The binder covered a patch of its target made of a helix bearing acidic residues and a tryptophan, the loop that follows it, and a short strand leading to a pair of glutamates. That target was HolC, the chi subunit of DNA polymerase III from Nitrosococcus oceani, and the binder was a nanobody of 113 residues. All structures and binding outcomes here were predicted by computer, and none was measured in an experiment.

Target sequence: MTKVDFYLLTSRQPQASKRFTCKLIEKVYRLGHQVYIQVEDQAQAQEMDDLLWTFRQGSFVPHALVNSEEATGTPVLIGYDGEPGGKLELLINLGAEVPAFFSRFQRVAEVIGPDETHRHAGRQRYRYYRDHGCSLETHELNF

Starting binder sequence: DVQLVESGGGLVQPGGSLRLSCAASESISSIRRLAWYRQGPGEQRELVAVIVQSGGTNYADSVKGRFTISRDNAKNMVYLLMSNLRPEDTAVYYCNRPYRSPWGQGTQVTVSS

In silico complex, binder last:
Amino acid sequence: MTKVDFYLLTSRQPQASKRFTCKLIEKVYRLGHQVYIQVEDQAQAQEMDDLLWTFRQGSFVPHALVNSEEATGTPVLIGYDGEPGGKLELLINLGAEVPAFFSRFQRVAEVIGPDETHRHAGRQRYRYYRDHGCSLETHELNF
Amino acid sequence: DVQLVESGGGLVQPGGSLRLSCAASESISSIRRLAWYRQGPGEQRELVAVIVQSGGTNYADSVKGRFTISRDNAKNMVYLLMSNLRPEDTAVYYCNRPYRSPWGQGTQVTVSS
Repeated sequence: MTKVDFYLLTSRQPQASKRFTCKLIEKVYRLGHQVYIQVEDQAQAQEMDDLLWTFRQGSFVPHALVNSEEATGTPVLIGYDGEPGGKLELLINLGAEVPAFFSRFQRVAEVIGPDETHRHAGRQRYRYYRDHGCSLETHELNF
Repeated sequence: DVQLVESGGGLVQPGGSLRLSCAASESISSIRRLAWYRQGPGEQRELVAVIVQSGGTNYADSVKGRFTISRDNAKNMVYLLMSNLRPEDTAVYYCNRPYRSPWGQGTQVTVSS
């Protein structure tokens, strides 16, 4: 049974959701787990890839685009239009819709910004996971 | 495939400075990430600095504030300016794209009084 965590952010700062996502990725990586990040398109994938290199000095989390030659053996993978990779431990969904492969993962993280459009879309994805029998938890953060 | 050749290593006293150079065989203007690694005696190779295409940088805690990575796309060069050098900075230094093979020969830096 897939466990789903919703992280509700309050910061309206630009990039707050992506920066929180980077911190979550680093924490999970340091615990010895693999992460797959689903984004919407190639531009978002490249942006996330670059941010992981620069968001925190000394972070050096090994990561790659899922369809790149660097992907093999890399614990953090970013994708948008294909199949997931890695051990399927944590899916972080930054896309608009729940990926069809979500149930193959042990855990899913949803990162939801404070604006109503994002919150509304997040409630739709919450219902989707609930209707598919997932265990759900919501975390309201000062982030 | 881009070949990257390191140079500029040498023997330097503690507290000294050194600039390493990395010459690319092809244009680096489209290369999204370039990095310096080092490998000390009996140690595994470690990442010390990264520069992304947009100019953002990331440094290992052990070198932060002392090392500066830069890139010159017009000259197809990557640099590592090392200052306030310490004996523990003694290593072979390598230039590469992060997490890519193969590795060049590297350039030896020895910090000794």

Residues are numbered sequentially along each chain, not by an antibody scheme. In the starting model, the binder's CDR1 faced the helix around target Asp49 and Asp50. CDR2 and nearby framework residues lay over target Trp53 and the loop from Arg56 to Phe60, while CDR3 reached toward target Glu69 and Glu70. Each candidate was made from the running best, initially the starting design, and compared with it.

## Candidate 1: valine 50 to methionine

The first mutation changed valine 50 to methionine in the binder's CDR2, where the valine packed against target Trp53 and Phe60. Bearing this substitution, the binder was predicted to bind less strongly, and the starting design remained the running best.

Met50 touched Trp53 but not Phe60. In the binder's framework, Leu47 also lost Trp53 and Ala60 lost Phe60. The longer side chain probably crowded a snug hydrophobic cluster and displaced its neighbours.

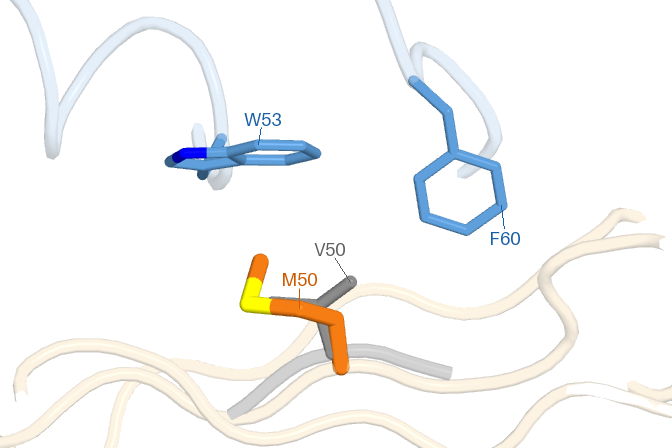
Valine 50 to methionine, with the old side chain in gray, the new one in orange, and target Trp53 and Phe60 in blue. Throughout, dashed lines are the polar contacts of just the one model drawn; some don't hold up in repeat predictions, and the text doesn't count them.

## Candidate 2: asparagine 58 to tyrosine

Binder Asn58, in CDR2, hydrogen-bonded to the backbone of target Trp53, Arg56 and Gly58 and packed against Gln57 and Phe60. In the presence of asparagine 58 to tyrosine, predicted binding appeared greatly diminished, and the mutation was dropped.

The model could not place this binder with confidence, so no new contacts could be read. A large ring plausibly did not fit where a small amide had met the target's main chain.

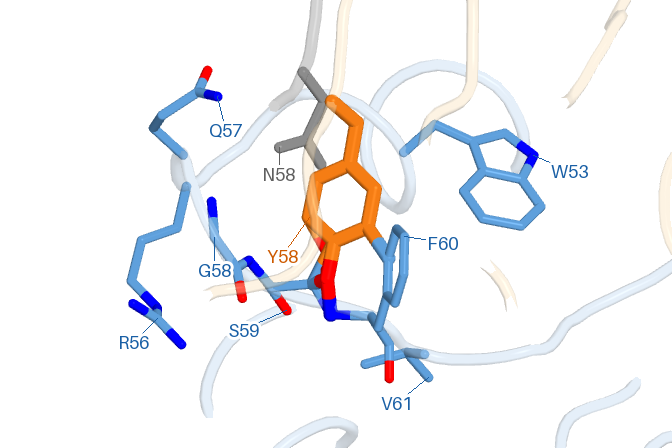
Asparagine 58 to tyrosine, shown with target Trp53 and the stretch from Arg56 to Val61.

## Candidate 3: arginine 100 to lysine

In CDR3, binder Arg100 formed salt bridges with target Glu69 and Glu70 and also packed against Glu70. The arginine 100 to lysine substitution was roughly neutral for predicted affinity, and the running best kept its arginine.

Lys100 made the same contacts. The glutamates seemed content with either kind of positive charge on a long, flexible side chain.

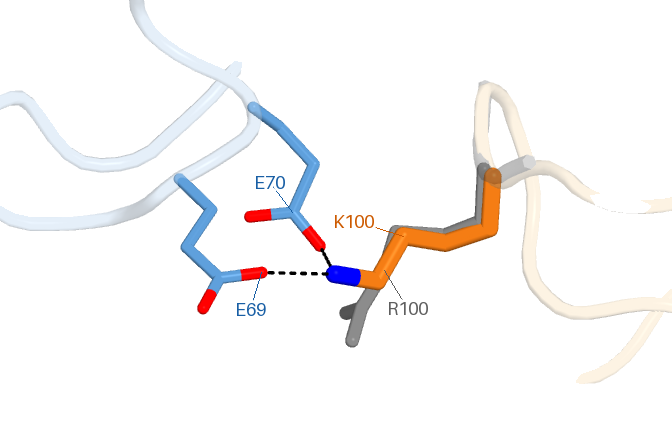
Arginine 100 to lysine, beside target Glu69 and Glu70.

## Candidate 4: asparagine 58 to phenylalanine

This candidate changed asparagine 58 to phenylalanine, removing the binder amide that bonded to the target backbone at Trp53, Arg56 and Gly58. When it came to this mutation, modelled binding got much worse, and it was not carried forward.

Again no reliable arrangement of the complex emerged. Phenylalanine is tyrosine without the hydroxyl, so the shared trouble was probably the bulky ring, the missing amide, or both.

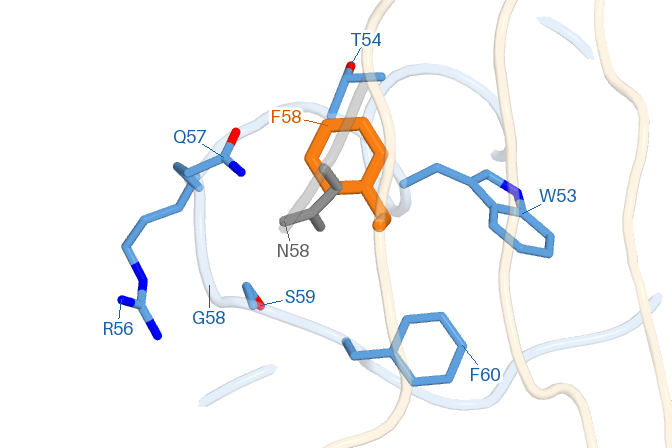
Asparagine 58 to phenylalanine, with target Trp53, Thr54 and the loop from Arg56 to Phe60.

## Candidate 5: asparagine 58 to aspartate

Changing asparagine 58 to aspartate preserved the shape of the binder side chain that lay against the target loop, but made it negative. Given this mutation, the binder was expected to bind far worse, so Asn58 stayed.

Asp58 still packed against target Gln57 and Phe60 and bonded to the backbone of Gly58, but the bonds to Trp53 and Arg56 disappeared. Binder Val50 and Ala60 also lost touch with target Phe60. An amide can donate hydrogen bonds to backbone carbonyls and a charged carboxylate cannot, which suggested that the right size alone was not enough.

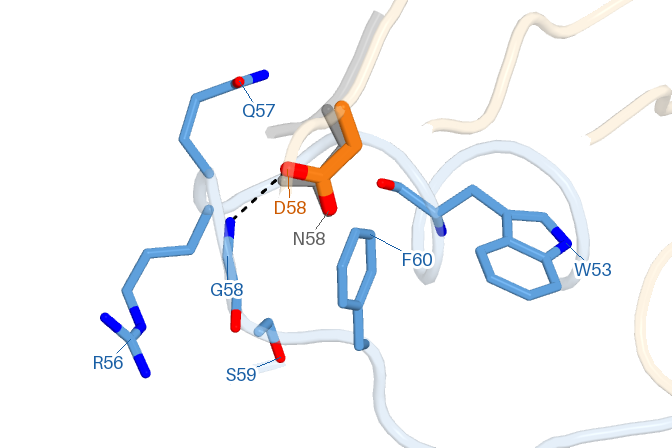
Asparagine 58 to aspartate, with target Trp53 and the loop from Arg56 to Phe60.

## Candidate 6: tyrosine 99 to serine

Binder Tyr99, in CDR3, packed against target Trp53 and Pro62 and hydrogen-bonded to the backbone of Phe60. Bearing tyrosine 99 to serine, the binder was predicted to bind with about the same strength, and the running best did not change.

Ser99 gave up all those contacts and rested against target Glu70 instead. The tyrosine's contacts, good as they looked, apparently added little on balance.

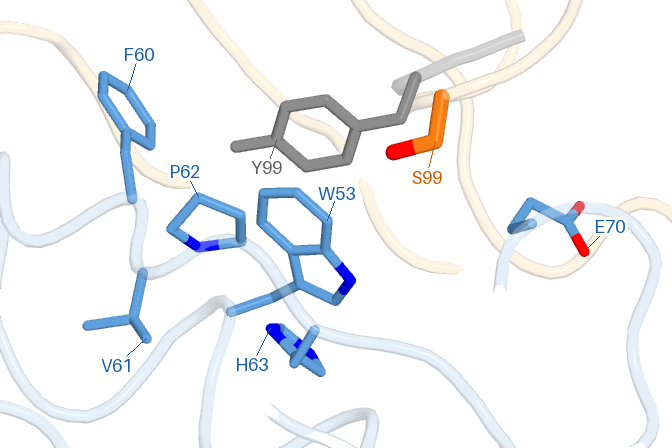
Tyrosine 99 to serine, with target Trp53, Phe60 to His63, and Glu70.

## Candidate 7: tyrosine 99 to asparagine

Next came tyrosine 99 to asparagine, again removing the binder ring from target Trp53 and Pro62. In its presence, computed binding appeared essentially unaffected, and the mutation was not adopted.

Asn99 hydrogen-bonded to the backbone of target His63 and packed against Glu70. This position seemed able to trade one set of contacts for another at little cost.

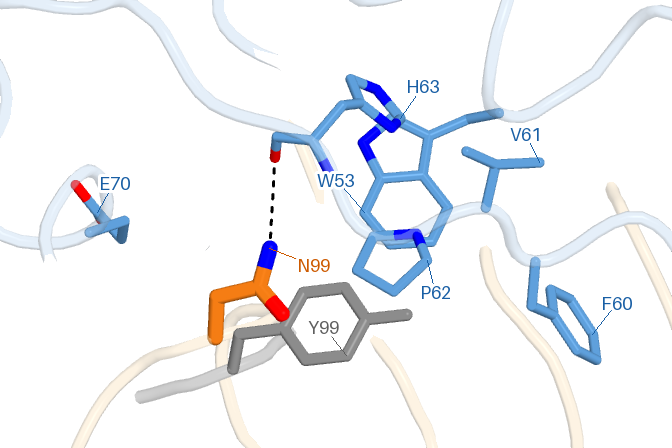
Tyrosine 99 to asparagine, with target Trp53, Phe60 to His63, and Glu70.

## Candidate 8: valine 52 to isoleucine

Binder Val52, in CDR2, packed against Trp53 and Thr54 on the target helix. The valine 52 to isoleucine substitution enhanced predicted affinity, and this candidate became the running best.

Ile52 kept both neighbours and also reached target Asp50. Isoleucine retains the branched base of valine and adds one carbon, which probably filled spare room along the helix without disturbing the existing fit.

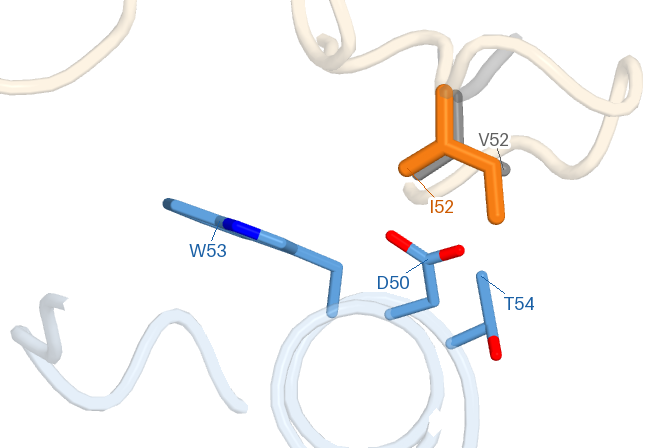
Valine 52 to isoleucine, against target Asp50, Trp53 and Thr54.

## Candidate 9: asparagine 58 to isoleucine

In the new running best, binder Asn58 bonded to the backbone of target Trp53 and Gly58 and packed against Trp53, Gln57 and Phe60. When it came to asparagine 58 to isoleucine, predicted binding got much worse, and the candidate was set aside.

Ile58 preserved the packing but made no hydrogen bonds, and binder Ile52 lost contact with target Thr54. Hydrophobic contact apparently could not compensate for leaving the target's backbone groups without a partner.

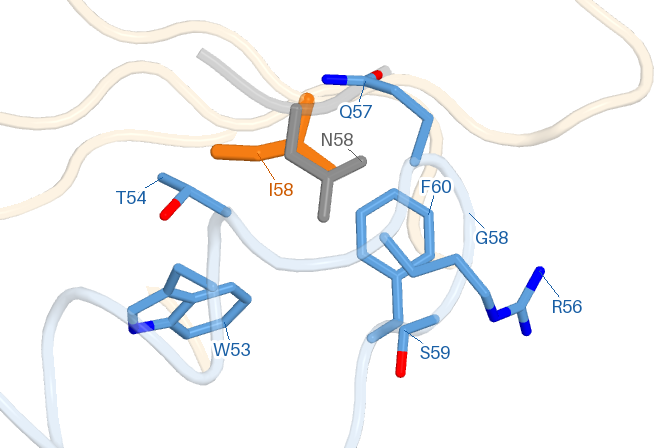
Asparagine 58 to isoleucine, with target Trp53, Thr54 and the loop from Arg56 to Phe60.

## Candidate 10: asparagine 58 to proline

Changing asparagine 58 to proline put a rigid ring in place of the binder amide that bonded to target Trp53 and Gly58. Given this mutation, the binder was expected to bind worse, and the running best stood.

Pro58 touched only target Phe60, and the interface shifted around it. Binder Arg33 gained a salt bridge with target Asp50 and binder Tyr99 met Glu70, while binder Arg32 lost its salt bridge with Asp49 and binder Ile52 left Asp50 and Thr54. The missing amide was again a likely cause, though the contacts did not explain why proline cost less than the earlier replacements.

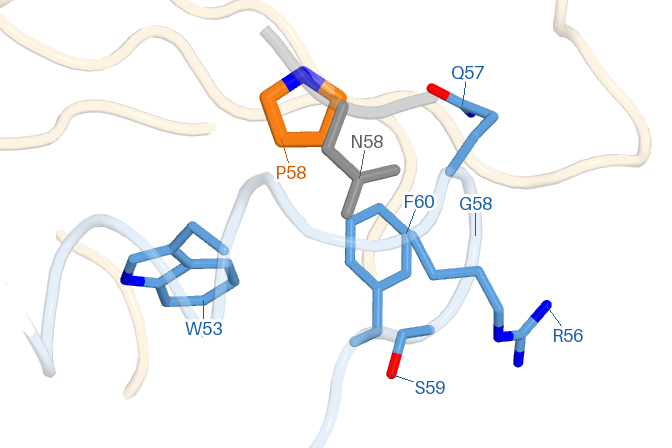
Asparagine 58 to proline, with target Trp53 and the loop from Arg56 to Phe60.

## Candidate 11: tyrosine 99 to isoleucine

This mutation changed tyrosine 99 to isoleucine, at the binder position that touched target Trp53, Phe60 and Pro62. Bearing it, the binder was modelled as binding about as strongly as before, so Tyr99 remained.

Ile99 packed against target Pro62, His63 and Glu70. Hydrophobic character by itself seemed to offer no advantage here.

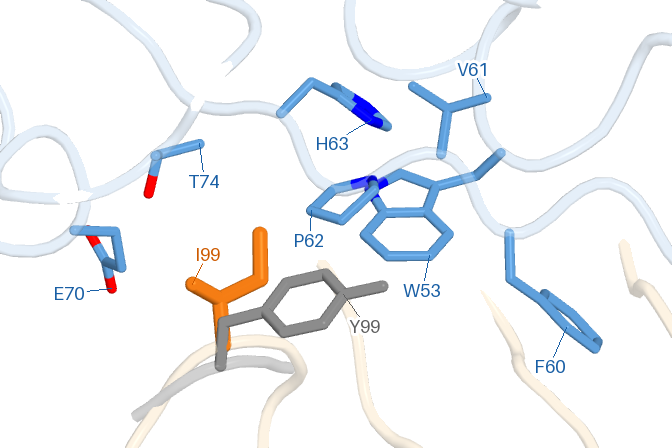
Tyrosine 99 to isoleucine, with target Trp53, Phe60 to His63, Glu70 and Thr74.

## Candidate 12: tyrosine 99 to leucine

Tyrosine 99 to leucine replaced the same binder ring, which lay against target Trp53 and Pro62, with an isomer of isoleucine. In its presence, predicted binding appeared enhanced. The candidate, carrying Ile52 and Leu99, became the running best.

Leu99 packed against target Glu70 and Thr74. Serine, asparagine and isoleucine had all touched Glu70 without benefit, but none had packed against Thr74. Leucine branches farther from the backbone than isoleucine does, and that shape may have let it settle there.

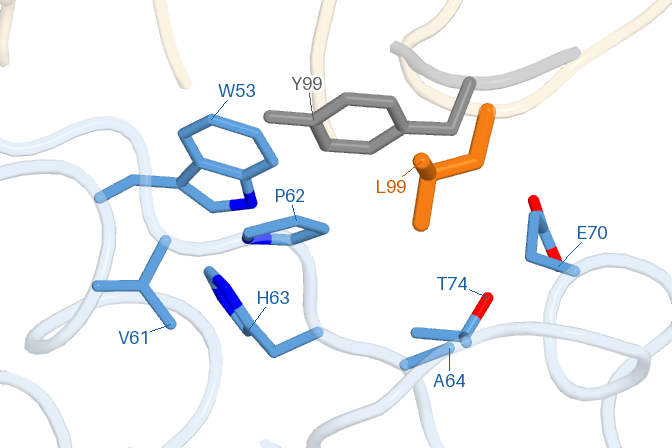
Tyrosine 99 to leucine, with target Trp53, Val61 to Ala64, Glu70 and Thr74.

## Candidate 13: tyrosine 59 to glutamine

Binder Tyr59, in CDR2, used its backbone to hydrogen-bond with target Gln57 and with the backbone of Gly58. The tyrosine 59 to glutamine substitution was about neutral for computed affinity and was not retained.

Gln59 made the same bonds. Because they came from the main chain, the identity of the side chain probably mattered little.

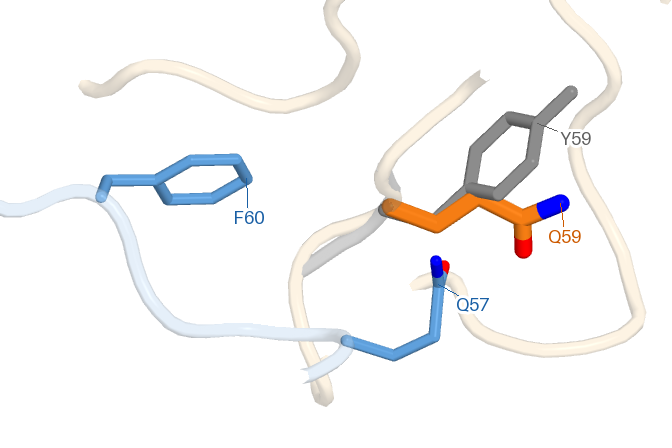
Tyrosine 59 to glutamine, near target Gln57 and Phe60.

## Candidate 14: asparagine 58 to threonine

By now binder Asn58 bonded to the backbone of target Trp53, Gly58 and Ser59 and packed against Gln57 and Phe60. When it came to asparagine 58 to threonine, modelled binding got far worse, and the asparagine was kept.

Thr58 bonded to target Gln57 and the backbone of Gly58 and packed against Phe60, but lost Trp53 and Ser59. A short side chain with a hydroxyl probably could not span the backbone groups that the amide bridged. No replacement tried here had preserved the bond to Trp53 in a confident model.

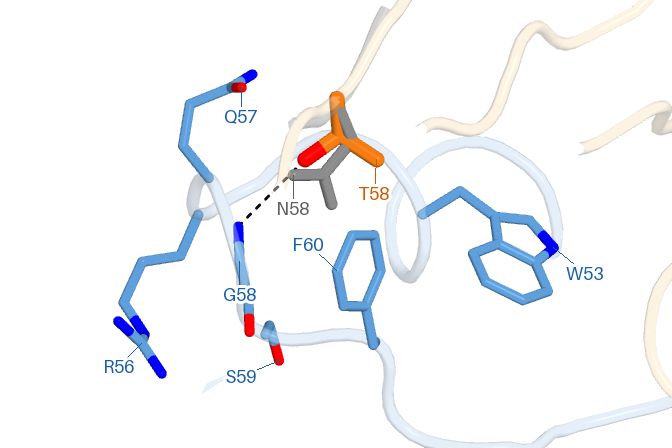
Asparagine 58 to threonine, with target Trp53 and the loop from Arg56 to Phe60.

## Candidate 15: arginine 32 to leucine

In CDR1, binder Arg32 formed a salt bridge with target Asp50, packed against Gln46 and bonded to its backbone. Given arginine 32 to leucine, the binder was expected to bind worse, and the mutation was discarded.

Leu32 only grazed Gln46. Shorter and uncharged, it could make neither the salt bridge nor the hydrogen bond, which likely accounted for the loss on this acidic stretch of helix.

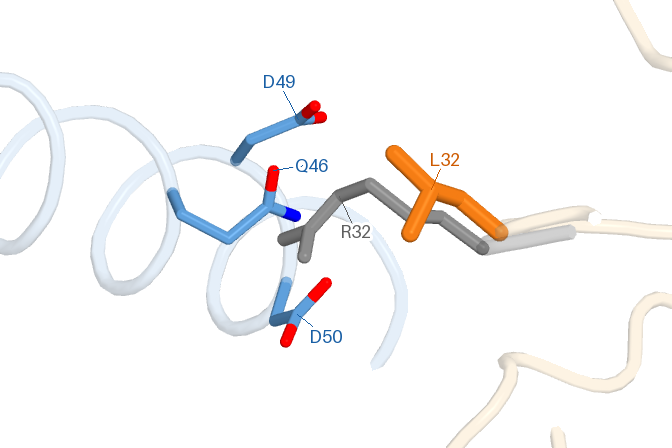
Arginine 32 to leucine, facing target Gln46, Asp49 and Asp50.

## Candidate 16: arginine 100 to glycine

Arginine 100 to glycine removed the binder side chain that paired with target Glu69 and Glu70. Bearing this substitution, the binder was predicted to bind less strongly, so Arg100 stayed.

Gly100 had no lasting contact with the target. Since lysine had been tolerated, the lost positive charge was the likely cause, although glycine may also have loosened the loop.

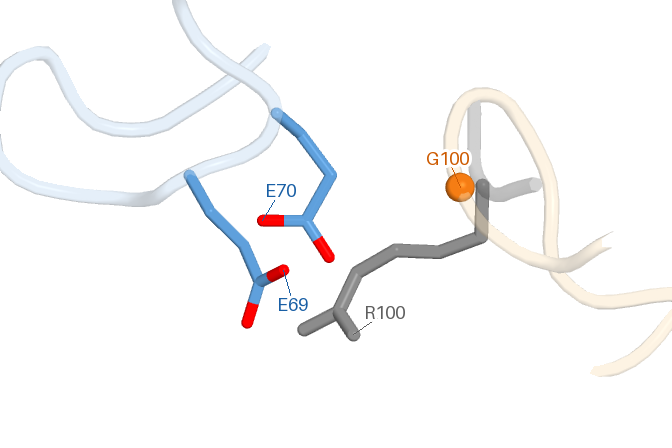
Arginine 100 to glycine, beside target Glu69 and Glu70.

## Candidate 17: glycine 56 to serine

Binder Gly56, in CDR2, only brushed target Thr54. In the presence of glycine 56 to serine, predicted binding appeared largely unaffected, and the running best was unchanged.

Ser56 made the same faint contact, while binder Arg32 lost its hydrogen bond to the backbone of target Gln46 at no evident cost. Position 56 seemed too peripheral for a small side chain to matter.

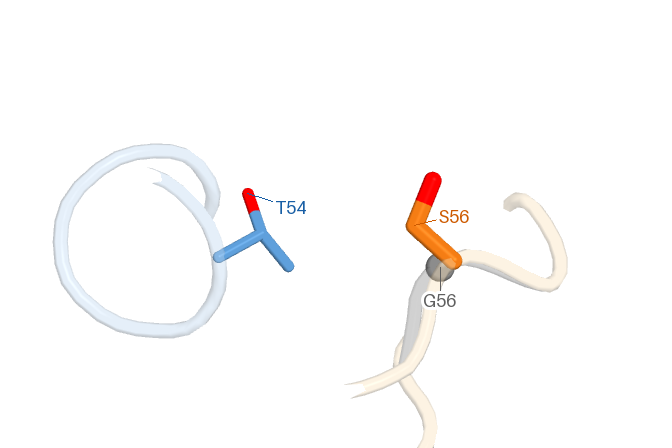
Glycine 56 to serine, near target Thr54.

## Candidate 18: leucine 99 to tryptophan

Binder Leu99 packed against target Glu70 and Thr74. The leucine 99 to tryptophan substitution reduced predicted affinity, and the leucine was retained.

Trp99 left those residues and lay against target Trp53, Val61, Pro62 and His63, roughly where the tyrosine had been. Binder Val50 also lost contact with target Phe60. The large ring probably forfeited leucine's fit near Thr74 and disturbed the neighbouring hydrophobic cluster.

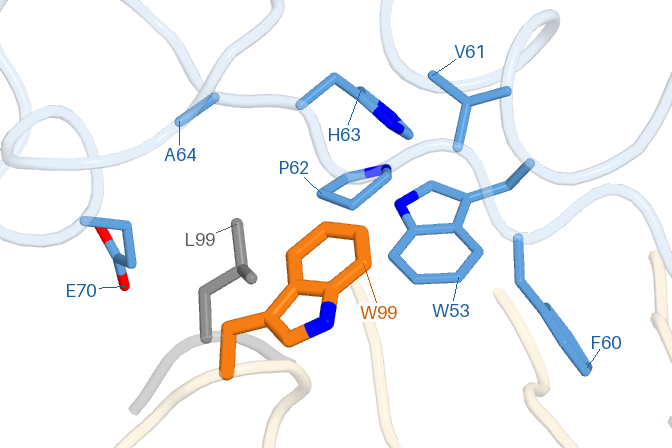
Leucine 99 to tryptophan, with target Trp53, Phe60 to Ala64, and Glu70.

## The final design and its interface

The best design overall was candidate 12, carrying valine 52 to isoleucine and tyrosine 99 to leucine. It was predicted to bind far better than the starting design, and its interface was modelled with confidence.

Final binder sequence: DVQLVESGGGLVQPGGSLRLSCAASESISSIRRLAWYRQGPGEQRELVAVIIQSGGTNYADSVKGRFTISRDNAKNMVYLLMSNLRPEDTAVYYCNRPLRSPWGQGTQVTVSS

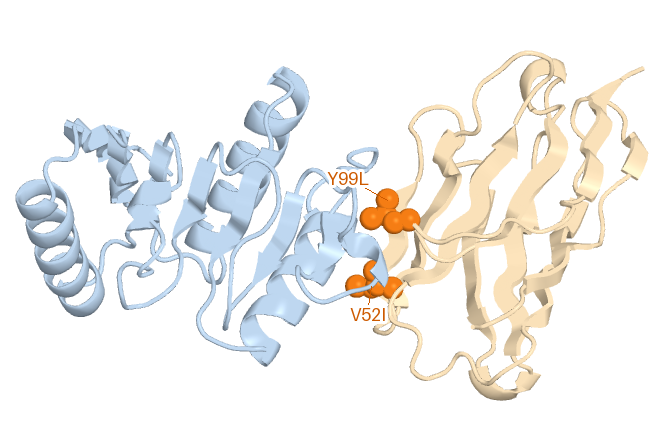
The whole final complex, with the target in pale blue, the binder in pale orange, and the changed side chains, Ile52 and Leu99, as orange spheres.

The predictions favored a closely fitted hydrophobic centre around target Trp53 and Phe60, supplied by binder Leu47, Val50, Ile52, Ala60 and Pro98. Valine was preferred to methionine at binder position 50, and isoleucine to valine at 52. At binder position 99 they favored leucine against target Glu70 and Thr74, with no such benefit from aromatic rings, small polar residues or isoleucine.

The strictest predicted requirement was binder Asn58, whose amide met the target backbone and for which every replacement tried fared worse. Binder positions 56 and 59 tolerated the changes tested, but neither gained from them.

At the edges, the predictions favored positive charge: arginine at binder position 32 facing target Asp50, and arginine or lysine at 100 facing Glu69 and Glu70. Binder Arg33, paired with target Asp49, fitted that pattern but was never varied. The changes they disfavored were removing the charge at 32 or 100, crowding the cluster around target Trp53 and Phe60, and above all replacing the binder's Asn58.